# An antibody Fv against an Enterococcus mundtii thioredoxin domain

The target is a thioredoxin domain-containing protein from Enterococcus mundtii, and the sequence used may be just one of its domains.

Target sequence: MVYIGRPTCPDCHEFEPVLRDVLNDASEKIFYYNTDEARKIDSKKLDDIAENLSIDAVPTLIKISDGEVIYKKSGKQTKASILEFLHFGDNGKEHESG

Starting antibody Fv: VH: QVQLQQPGAELVKPGASVKVSCKASGYTDTSDYVYWVKQRPGQGLEWIGRIFASSGNTNYNQKFKGKATLTVDKSSSTAYMQLSSLTSEDSAVYYCAIKLVFEEPSRDYWGQGTSVTVSS VL: DIVMTQSQKFMSTSVGDRVSVTCKASQNVGNSVAWYQQKPGQSPKALIYSATNRFSGVPDRFTGSGSGTDFTLTISNVQSEDLAEYFCQQRYGLPYTFGAGTKLELK

Structure prediction before any mutation:
Amino acid sequence: MVYIGRPTCPDCHEFEPVLRDVLNDASEKIFYYNTDEARKIDSKKLDDIAENLSIDAVPTLIKISDGEVIYKKSGKQTKASILEFLHFGDNGKEHESG
Amino acid sequence: QVQLQQPGAELVKPGASVKVSCKASGYTDTSDYVYWVKQRPGQGLEWIGRIFASSGNTNYNQKFKGKATLTVDKSSSTAYMQLSSLTSEDSAVYYCAIKLVFEEPSRDYWGQGTSVTVSS
Amino acid sequence: DIVMTQSQKFMSTSVGDRVSVTCKASQNVGNSVAWYQQKPGQSPKALIYSATNRFSGVPDRFTGSGSGTDFTLTISNVQSEDLAEYFCQQRYGLPYTFGAGTKLELK
């Protein structure tokens, strides 16, 4: 799972505590992609990431399987919405571990 | 405040090409893309394609491949859409819009539209 | 392409009513749906992004809901300036397709 965000984003500031609480309660981990840091390194690469991962907003949550984005949620999310995201693709829920 | 300026109208002959401009102002970041939308009278909105300002990468709706060509001139903050081999089906209002992907909460800014009329 | 279906082309309403415009995606699009308002002679105005998030300056009588395939724009306490055409758009997968639109008319 990947969280796409940036420290200078007001919506990210509102979302991050909610996300952190849900992840801690579920014992789940997420990779943070900081777009402020990415822009400083290479703005052309940032465009490539937005294109290749179909990112159209921040904050955004994405799930990747076999090199492809299989699910995404954009914008501020409620706890219920984050839980639905964590369980997406749960045909075999026996593997969801925190 | 981001503003997009488009020409109001273009009158063109069948078989010709037209290049519609979209000039951005009030914007200081480069991590975004311009996209284009077609609207014929009494019909819905069609997404044509986009161009990323920094990389120049493009994505086209397959329906518009070969019809539309998207470019950007970074020095003038202007995006262009060229429509080729014009027919009456290309008569429409064409909007440009800028997407700030990594800015604020995902805001889109729209131009006022360009009315392209293909006169047979 | 992902098809966005707005099954109602027209909806009749009165000032003060509550109306719901629906949109159905041909596949799961998560919450990657935007809603637009368009008045005659004007460009579309974005109302809602990510299914439920209002843009700044959009009145709170506009509410987006739904996830997956079924999405709704609800307008409570309809005002005369709300009589317009409303489009949904999925922004989940390219091309970012629109619904055909729903015109909100006065009874």

The site includes a helical face bearing R39, D47 and E51, the loop from I55 to V58, a strand from I70 to S74, and a patch around R6 and D11. Antibody residues are prefixed H: or L: and numbered sequentially along each chain, while target residues have no prefix.

All structures and binding outcomes here come from computational prediction, not laboratory measurement. Each design is built on, and compared with, the best one so far, called the template.

## L:G30S/L:R91I

The pair L:G30S/L:R91I is predicted to stabilize the complex. In CDR-L1, glycine only grazes Y71 and K72, whereas serine rests against Y71 and hydrogen-bonds to the K72 backbone. In CDR-L3, isoleucine gives up the arginine's salt bridge to D56 but keeps its main-chain bond to K72. The heavy chain also adjusts, with H:S31 bonding to D47. The serine plausibly secures the strand, although this design cannot apportion the credit. Both mutations enter the template.

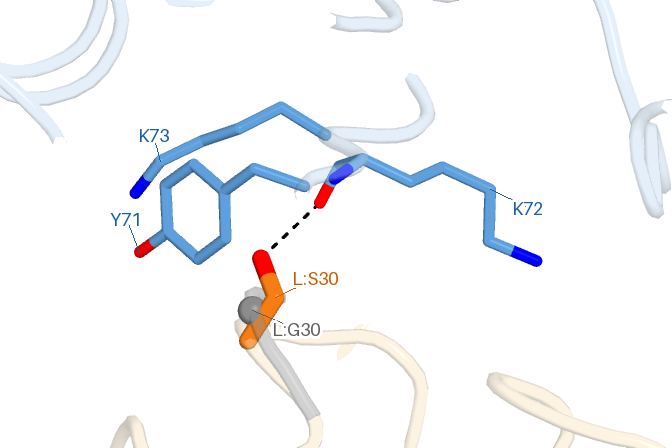
L:G30S beside Y71, K72 and K73, with the old side chain gray, the new one orange and target residues blue. Throughout, dashed lines are the polar contacts of just the one model drawn; a bond that most other predictions lack is treated as absent in the text.

## H:F52Y

Adding a hydroxyl through H:F52Y is predicted to be beneficial. This CDR-H2 ring lies against E51 both before and after, so its own contacts do not explain the gain. A hydrogen bond from H:R50 to the target's S54 appears nearby, which suggests an indirect effect. The tyrosine is carried forward.

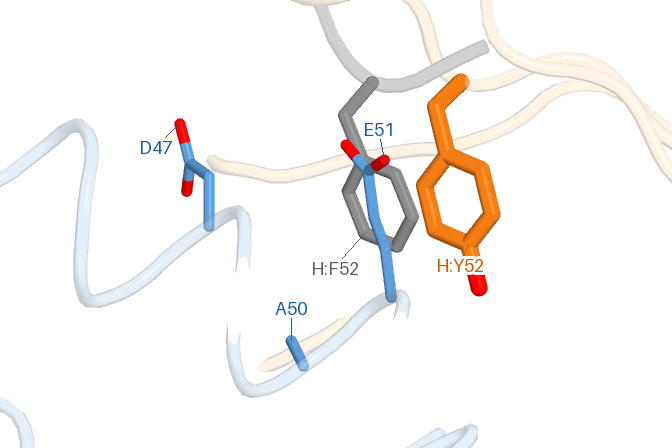
H:F52Y with D47, A50 and E51.

## H:Y33R/H:Y52K/L:N28L/L:S32Q

The combination H:Y33R/H:Y52K/L:N28L/L:S32Q is predicted to be very harmful. In the template, H:Y33 hydrogen-bonds to D56 and H:Y52 leans on E51, while the CDR-L1 residues make only glancing contact. Positive charges might seem suited to these acidic partners, but flexible chains may be poor substitutes for flat rings. No reliable binding mode emerges, and no single mutation can be blamed.

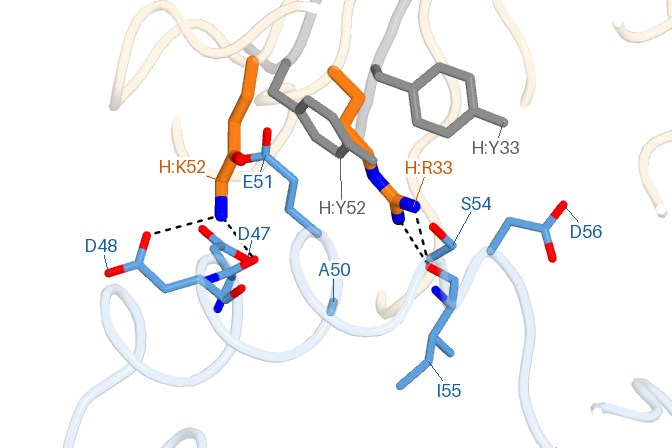
H:Y33R and H:Y52K near D47, E51 and D56.

## H:S55Q/L:I91R

Together, H:S55Q and L:I91R are predicted to destabilize the complex severely. The CDR-H2 serine hydrogen-bonds to E51 in the template, and the isoleucine just brushes D56 and K72. Glutamine's extra length may spoil a short-range bond, but the variant's position on the target is too uncertain to tell.

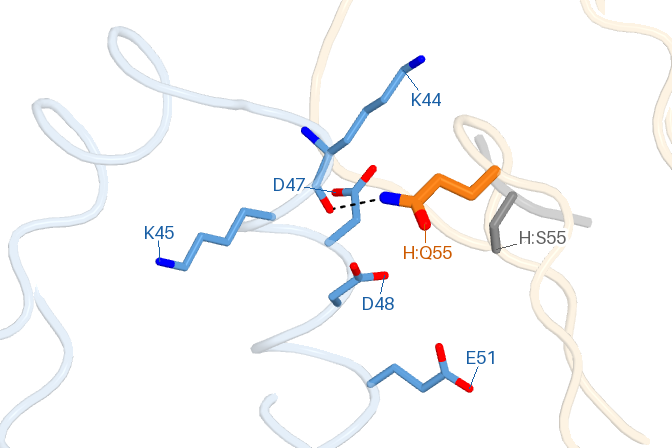
H:S55Q beside K44, D47, D48 and E51.

## H:S31M

On its own, H:S31M is predicted to be strongly deleterious. This CDR-H1 serine hydrogen-bonds to R39 and D47, and methionine has no hydroxyl with which to do the same. The variant cannot be placed with confidence, which suggests that this template depends on those polar contacts.

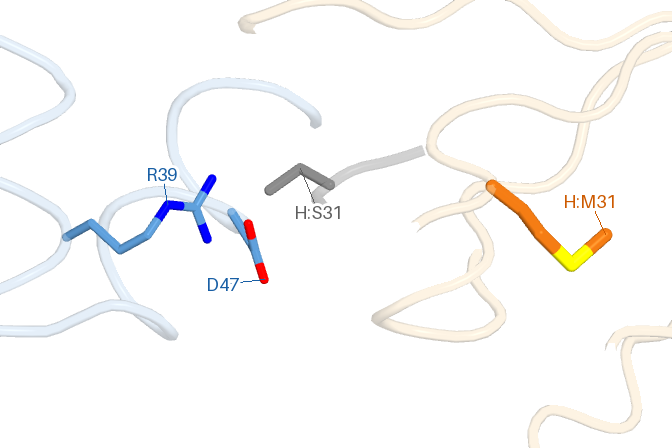
H:S31M near R39 and D47, with the variant overlaid on the template's pose.

## L:I91R

Restoring arginine with L:I91R is predicted to be harmful. Where isoleucine hardly reaches the target, arginine forms a salt bridge with D56 and a main-chain bond to K72. However, H:R50 loses both its own bridge to D56 and its bond to S54, and the contacts of CDR-H2 rearrange. The arginines may compete for one carboxylate, so the new bridge comes at a price. Isoleucine stays in the template.

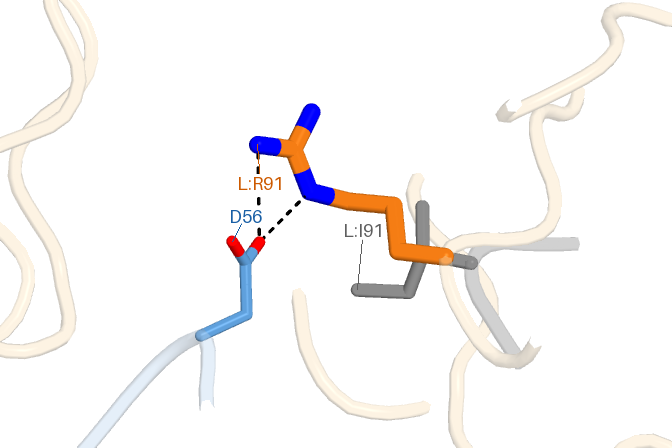
L:I91R with D56.

## H:F102R/L:Y96E

A large loss of stability is predicted for H:F102R/L:Y96E. In the template, the CDR-H3 phenylalanine nestles against T35, L46 and A50, while L:Y96 of CDR-L3 hydrogen-bonds to D56. The mutations would put a charge into a mostly nonpolar patch and an acid beside another acid. Either could explain why no dependable pose is found.

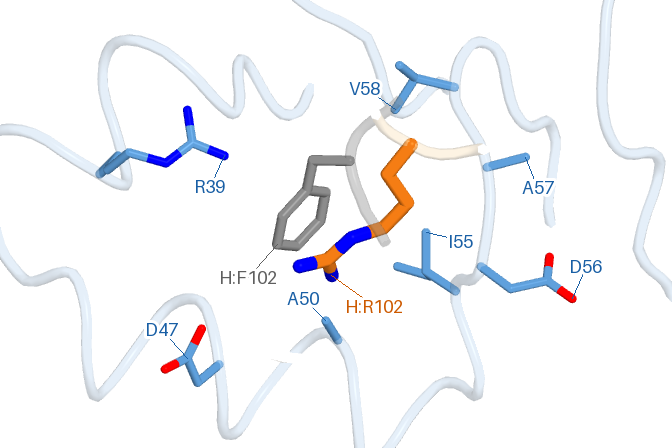
H:F102R near R39, A50, I55 and V58.

## H:A53P

H:A53P is predicted to destabilize the complex greatly. Neither alanine nor proline makes lasting contact with the target, yet the bonds from H:R50 to S54, H:S55 to E51 and H:V101 to A57 disappear. Proline restricts the backbone and lacks an amide hydrogen, so it may distort CDR-H2 and displace the residues that do make contact.

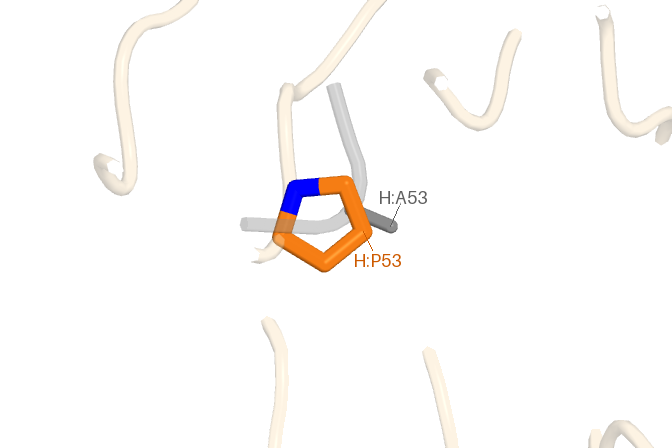
H:A53P, with no target residue close enough to be drawn.

## L:L94H

The CDR-L3 mutation L:L94H is predicted to be deleterious. Leucine has no stable partner on the target, whereas histidine hydrogen-bonds to S54. Meanwhile, H:R50 lets go of S54 and D56, and H:V101 loses its main-chain bond to A57. The new bond appears to displace a more useful network, and leucine is retained.

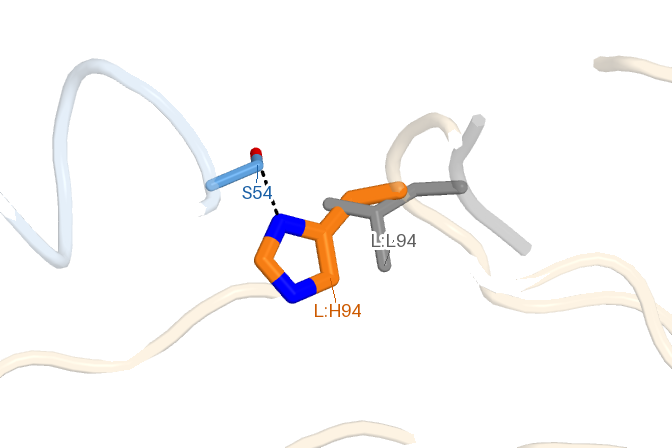
L:L94H with the target's S54.

## H:Y52K/L:N31F/L:Y49D/L:Y96L

The set H:Y52K/L:N31F/L:Y49D/L:Y96L is predicted to be highly harmful. It removes the ring against E51, along with side chains that hydrogen-bond to the S74 backbone (L:N31), D11 (L:Y49) and D56 (L:Y96). The new aspartate could also repel D11. With so many changes and no trustworthy pose, the cause remains open.

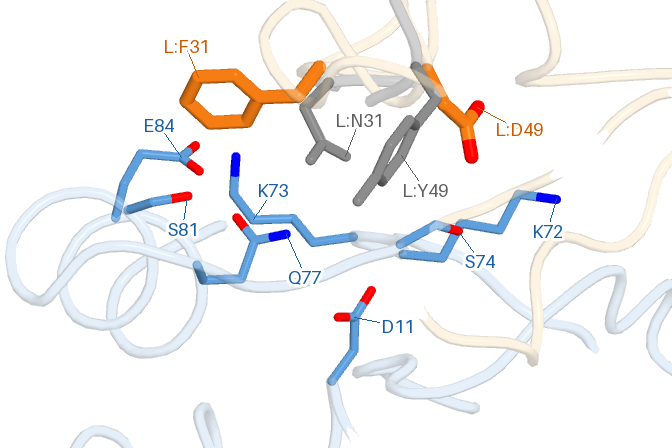
L:N31F and L:Y49D near D11, K73 and S74, with the variant overlaid on the template's pose.

## H:S31L/L:S50G

Combining H:S31L with L:S50G is predicted to be severely deleterious. Each removes a hydroxyl: H:S31 bonds to R39 and D47 in the template, and L:S50 of CDR-L2 bonds to the S74 backbone. The variant's placement is unresolved. The result echoes H:S31M on this template, though the glycine may contribute too.

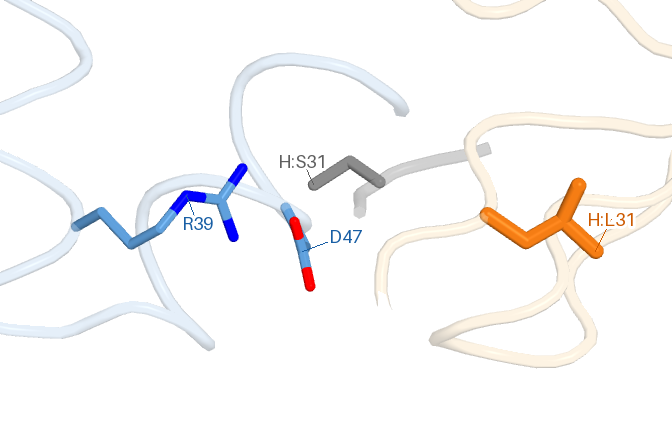
H:S31L near R39 and D47, with the variant overlaid on the template's pose.

## H:D32T/L:Y49K

H:D32T/L:Y49K is predicted to be helpful. Neither residue at H:32 in CDR-H1 touches the target consistently, and the framework lysine forms no stable replacement for the tyrosine's bond to D11. Elsewhere, H:Y52 gains a hydrogen bond to D47, while H:Y33 and H:R50 lose their bonds to D56. These contacts offer no clear explanation, although a more positive antibody may suit the site's acidic residues. Both mutations join the template.

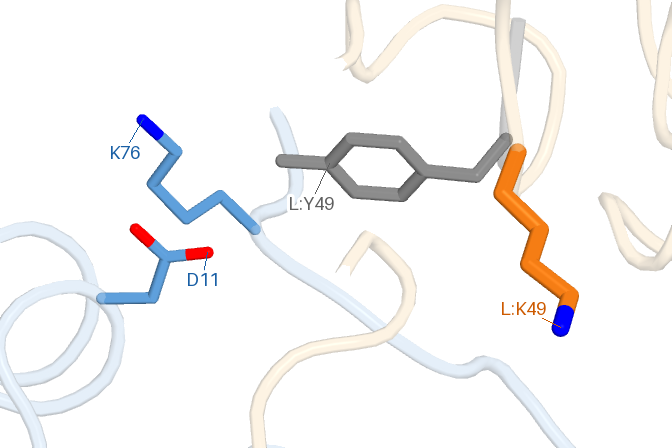
L:Y49K with D11 and K76.

## L:S30G/L:I91R

The double reversion L:S30G/L:I91R is predicted to destabilize the complex sharply, leaving no credible pose. Glycine removes the side chain that lies against Y71 and bonds to the K72 backbone, while arginine replaces an isoleucine that only skims K72. Arginine alone had a milder predicted cost, which hints that the serine matters, although the template has changed since then.

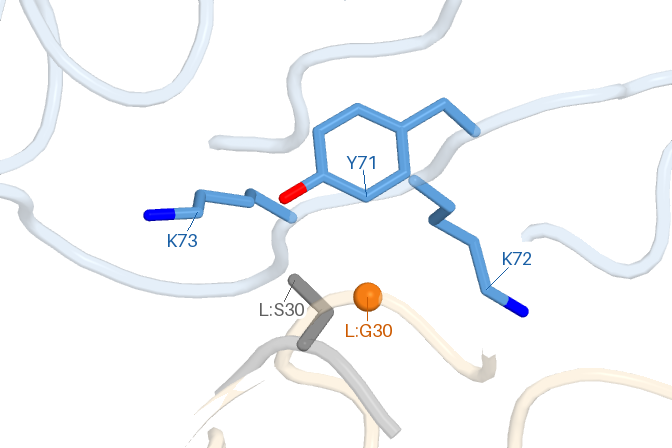
L:S30G beside Y71, K72 and K73.

## H:S31M/H:S55Q

Pairing H:S31M with H:S55Q is predicted to be very harmful. The template's serines hydrogen-bond to D47 and E51, respectively, on the same face of a helix. Longer side chains may be unable to preserve that arrangement, but the modelled complex is too uncertain to show their contacts.

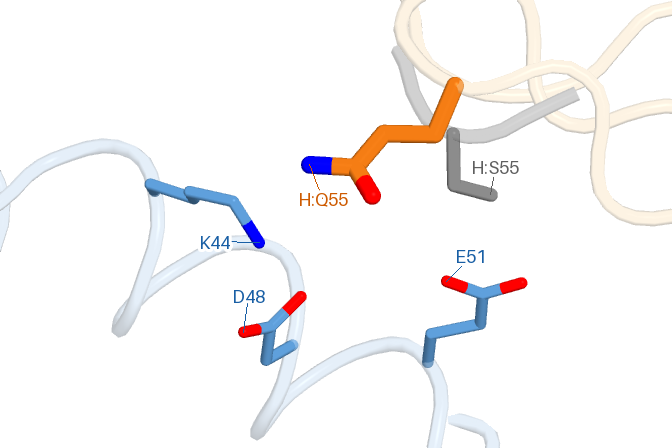
H:S55Q near K44, D48 and E51, with the variant overlaid on the template's pose.

## H:F102V

The single substitution H:F102V is predicted to be strongly deleterious, and no well-defined pose remains. Valine is still hydrophobic, but it is probably too short to span T35, L46 and A50 as phenylalanine does. Its branching might also disturb the main-chain bond to R6. Taken with the arginine variant, this points to a need for both bulk and nonpolar character.

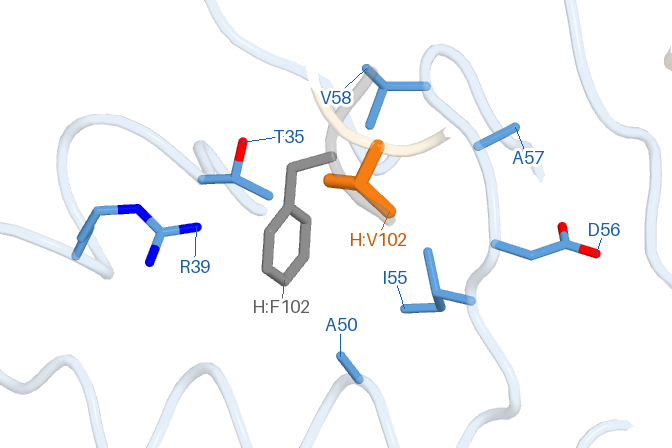
H:F102V among T35, A50, I55 and V58.

## H:S31M/H:Y52F/H:S106D/L:I91R

The combination H:S31M/H:Y52F/H:S106D/L:I91R is predicted to stabilize the complex. Methionine gives up the serine's bond to D47, and phenylalanine loses the tyrosine's bond to that residue while still lying against D47 and E51. Position H:106 in CDR-H3 has no persistent contact before or after. L:R91 regains its salt bridge to D56 and its main-chain bond to K72.

The antibody also shifts on the target: H:S54 settles against S43 and K44, and H:Y33 bonds to D56 again. Three of these mutations ran against earlier predictions, so their value evidently depends on context. The new pose may need H:S31 less, and H:R50 had already released D56, perhaps making room for L:R91. None can be credited alone, and all four are carried forward.

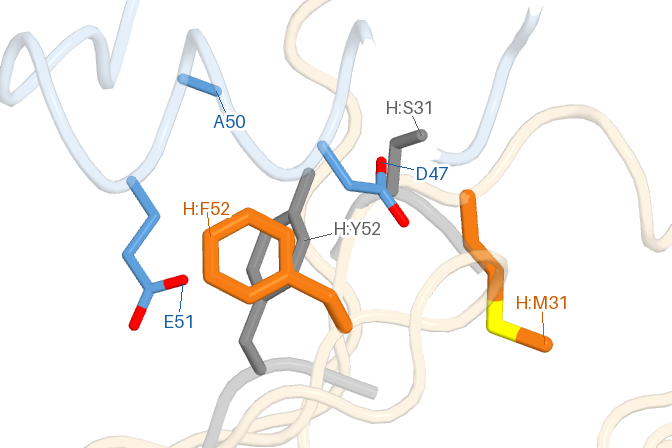
H:Y52F and H:S31M with D47, A50 and E51.

## L:N31W/L:S32K/L:N53F/L:Y92R

L:N31W/L:S32K/L:N53F/L:Y92R is predicted to be highly deleterious. In the template, L:N31 and L:N53 hydrogen-bond to the backbone at S74 and K76, L:Y92 lies along K72, and L:S32 makes only slight contact. Bulky rings replace the small amides, and positive charges arrive beside a lysine-rich strand. Crowding and repulsion are both plausible, but no reliable pose is available to distinguish them.

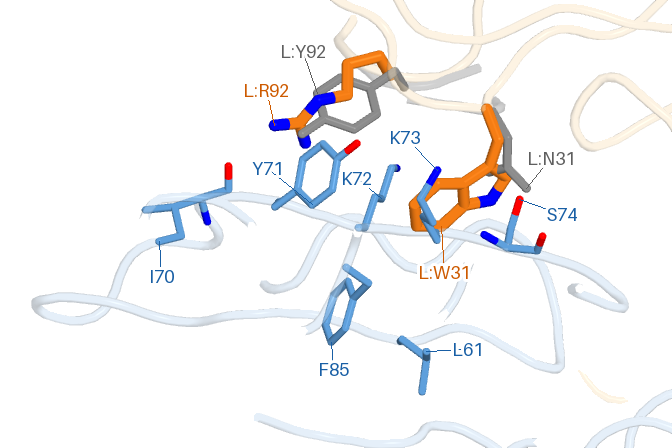
L:N31W and L:Y92R along I70 to S74, with the variant overlaid on the template's pose.

## What the target wants from a binder

The best design is the one produced by H:S31M/H:Y52F/H:S106D/L:I91R. It differs from the start by H:S31M/H:D32T/H:S106D/L:G30S/L:Y49K and is predicted to form a far more stable complex, with a confidently modelled interface.

Final sequences: VH: QVQLQQPGAELVKPGASVKVSCKASGYTDTMTYVYWVKQRPGQGLEWIGRIFASSGNTNYNQKFKGKATLTVDKSSSTAYMQLSSLTSEDSAVYYCAIKLVFEEPDRDYWGQGTSVTVSS VL: DIVMTQSQKFMSTSVGDRVSVTCKASQNVSNSVAWYQQKPGQSPKALIKSATNRFSGVPDRFTGSGSGTDFTLTISNVQSEDLAEYFCQQRYGLPYTFGAGTKLELK

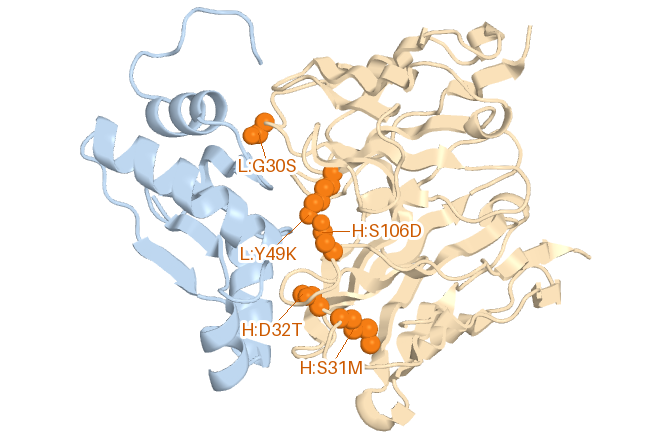
The final complex, with the target pale blue, the antibody pale orange and side chains that differ from the start as orange spheres.

The predictions favor a large nonpolar ring at H:102, which in the final model contacts T35, L46, A50, I55 and V58. Beside it, the acidic H:E103 and H:E104 pair with R39 and R6. The helix bearing D47 and E51 suits an aromatic residue at H:52 and small polar ones at H:54, H:55, H:57 and H:59. D56 is surrounded by H:Y33, H:K99, L:Y96 and L:R91, with arginine favored at L:91 only in some settings.

Along the strand and the loop that follows it, the favored light chain offers short polar side chains to the target's backbone from L:S30, L:N31, L:S50 and L:N53, and lays L:Y92 against K72. L:K49 forms a salt bridge with D11 in the final model.

The predictions argue against shrinking H:F102 or placing proline at H:53. Less directly, they disfavor trading interface rings for charges, replacing the small strand-binding residues with bulky ones, and lengthening H:S55. They also warn against adding a bond that displaces others, and against assuming that an outcome at H:31, H:52 or L:91 will hold on a different template.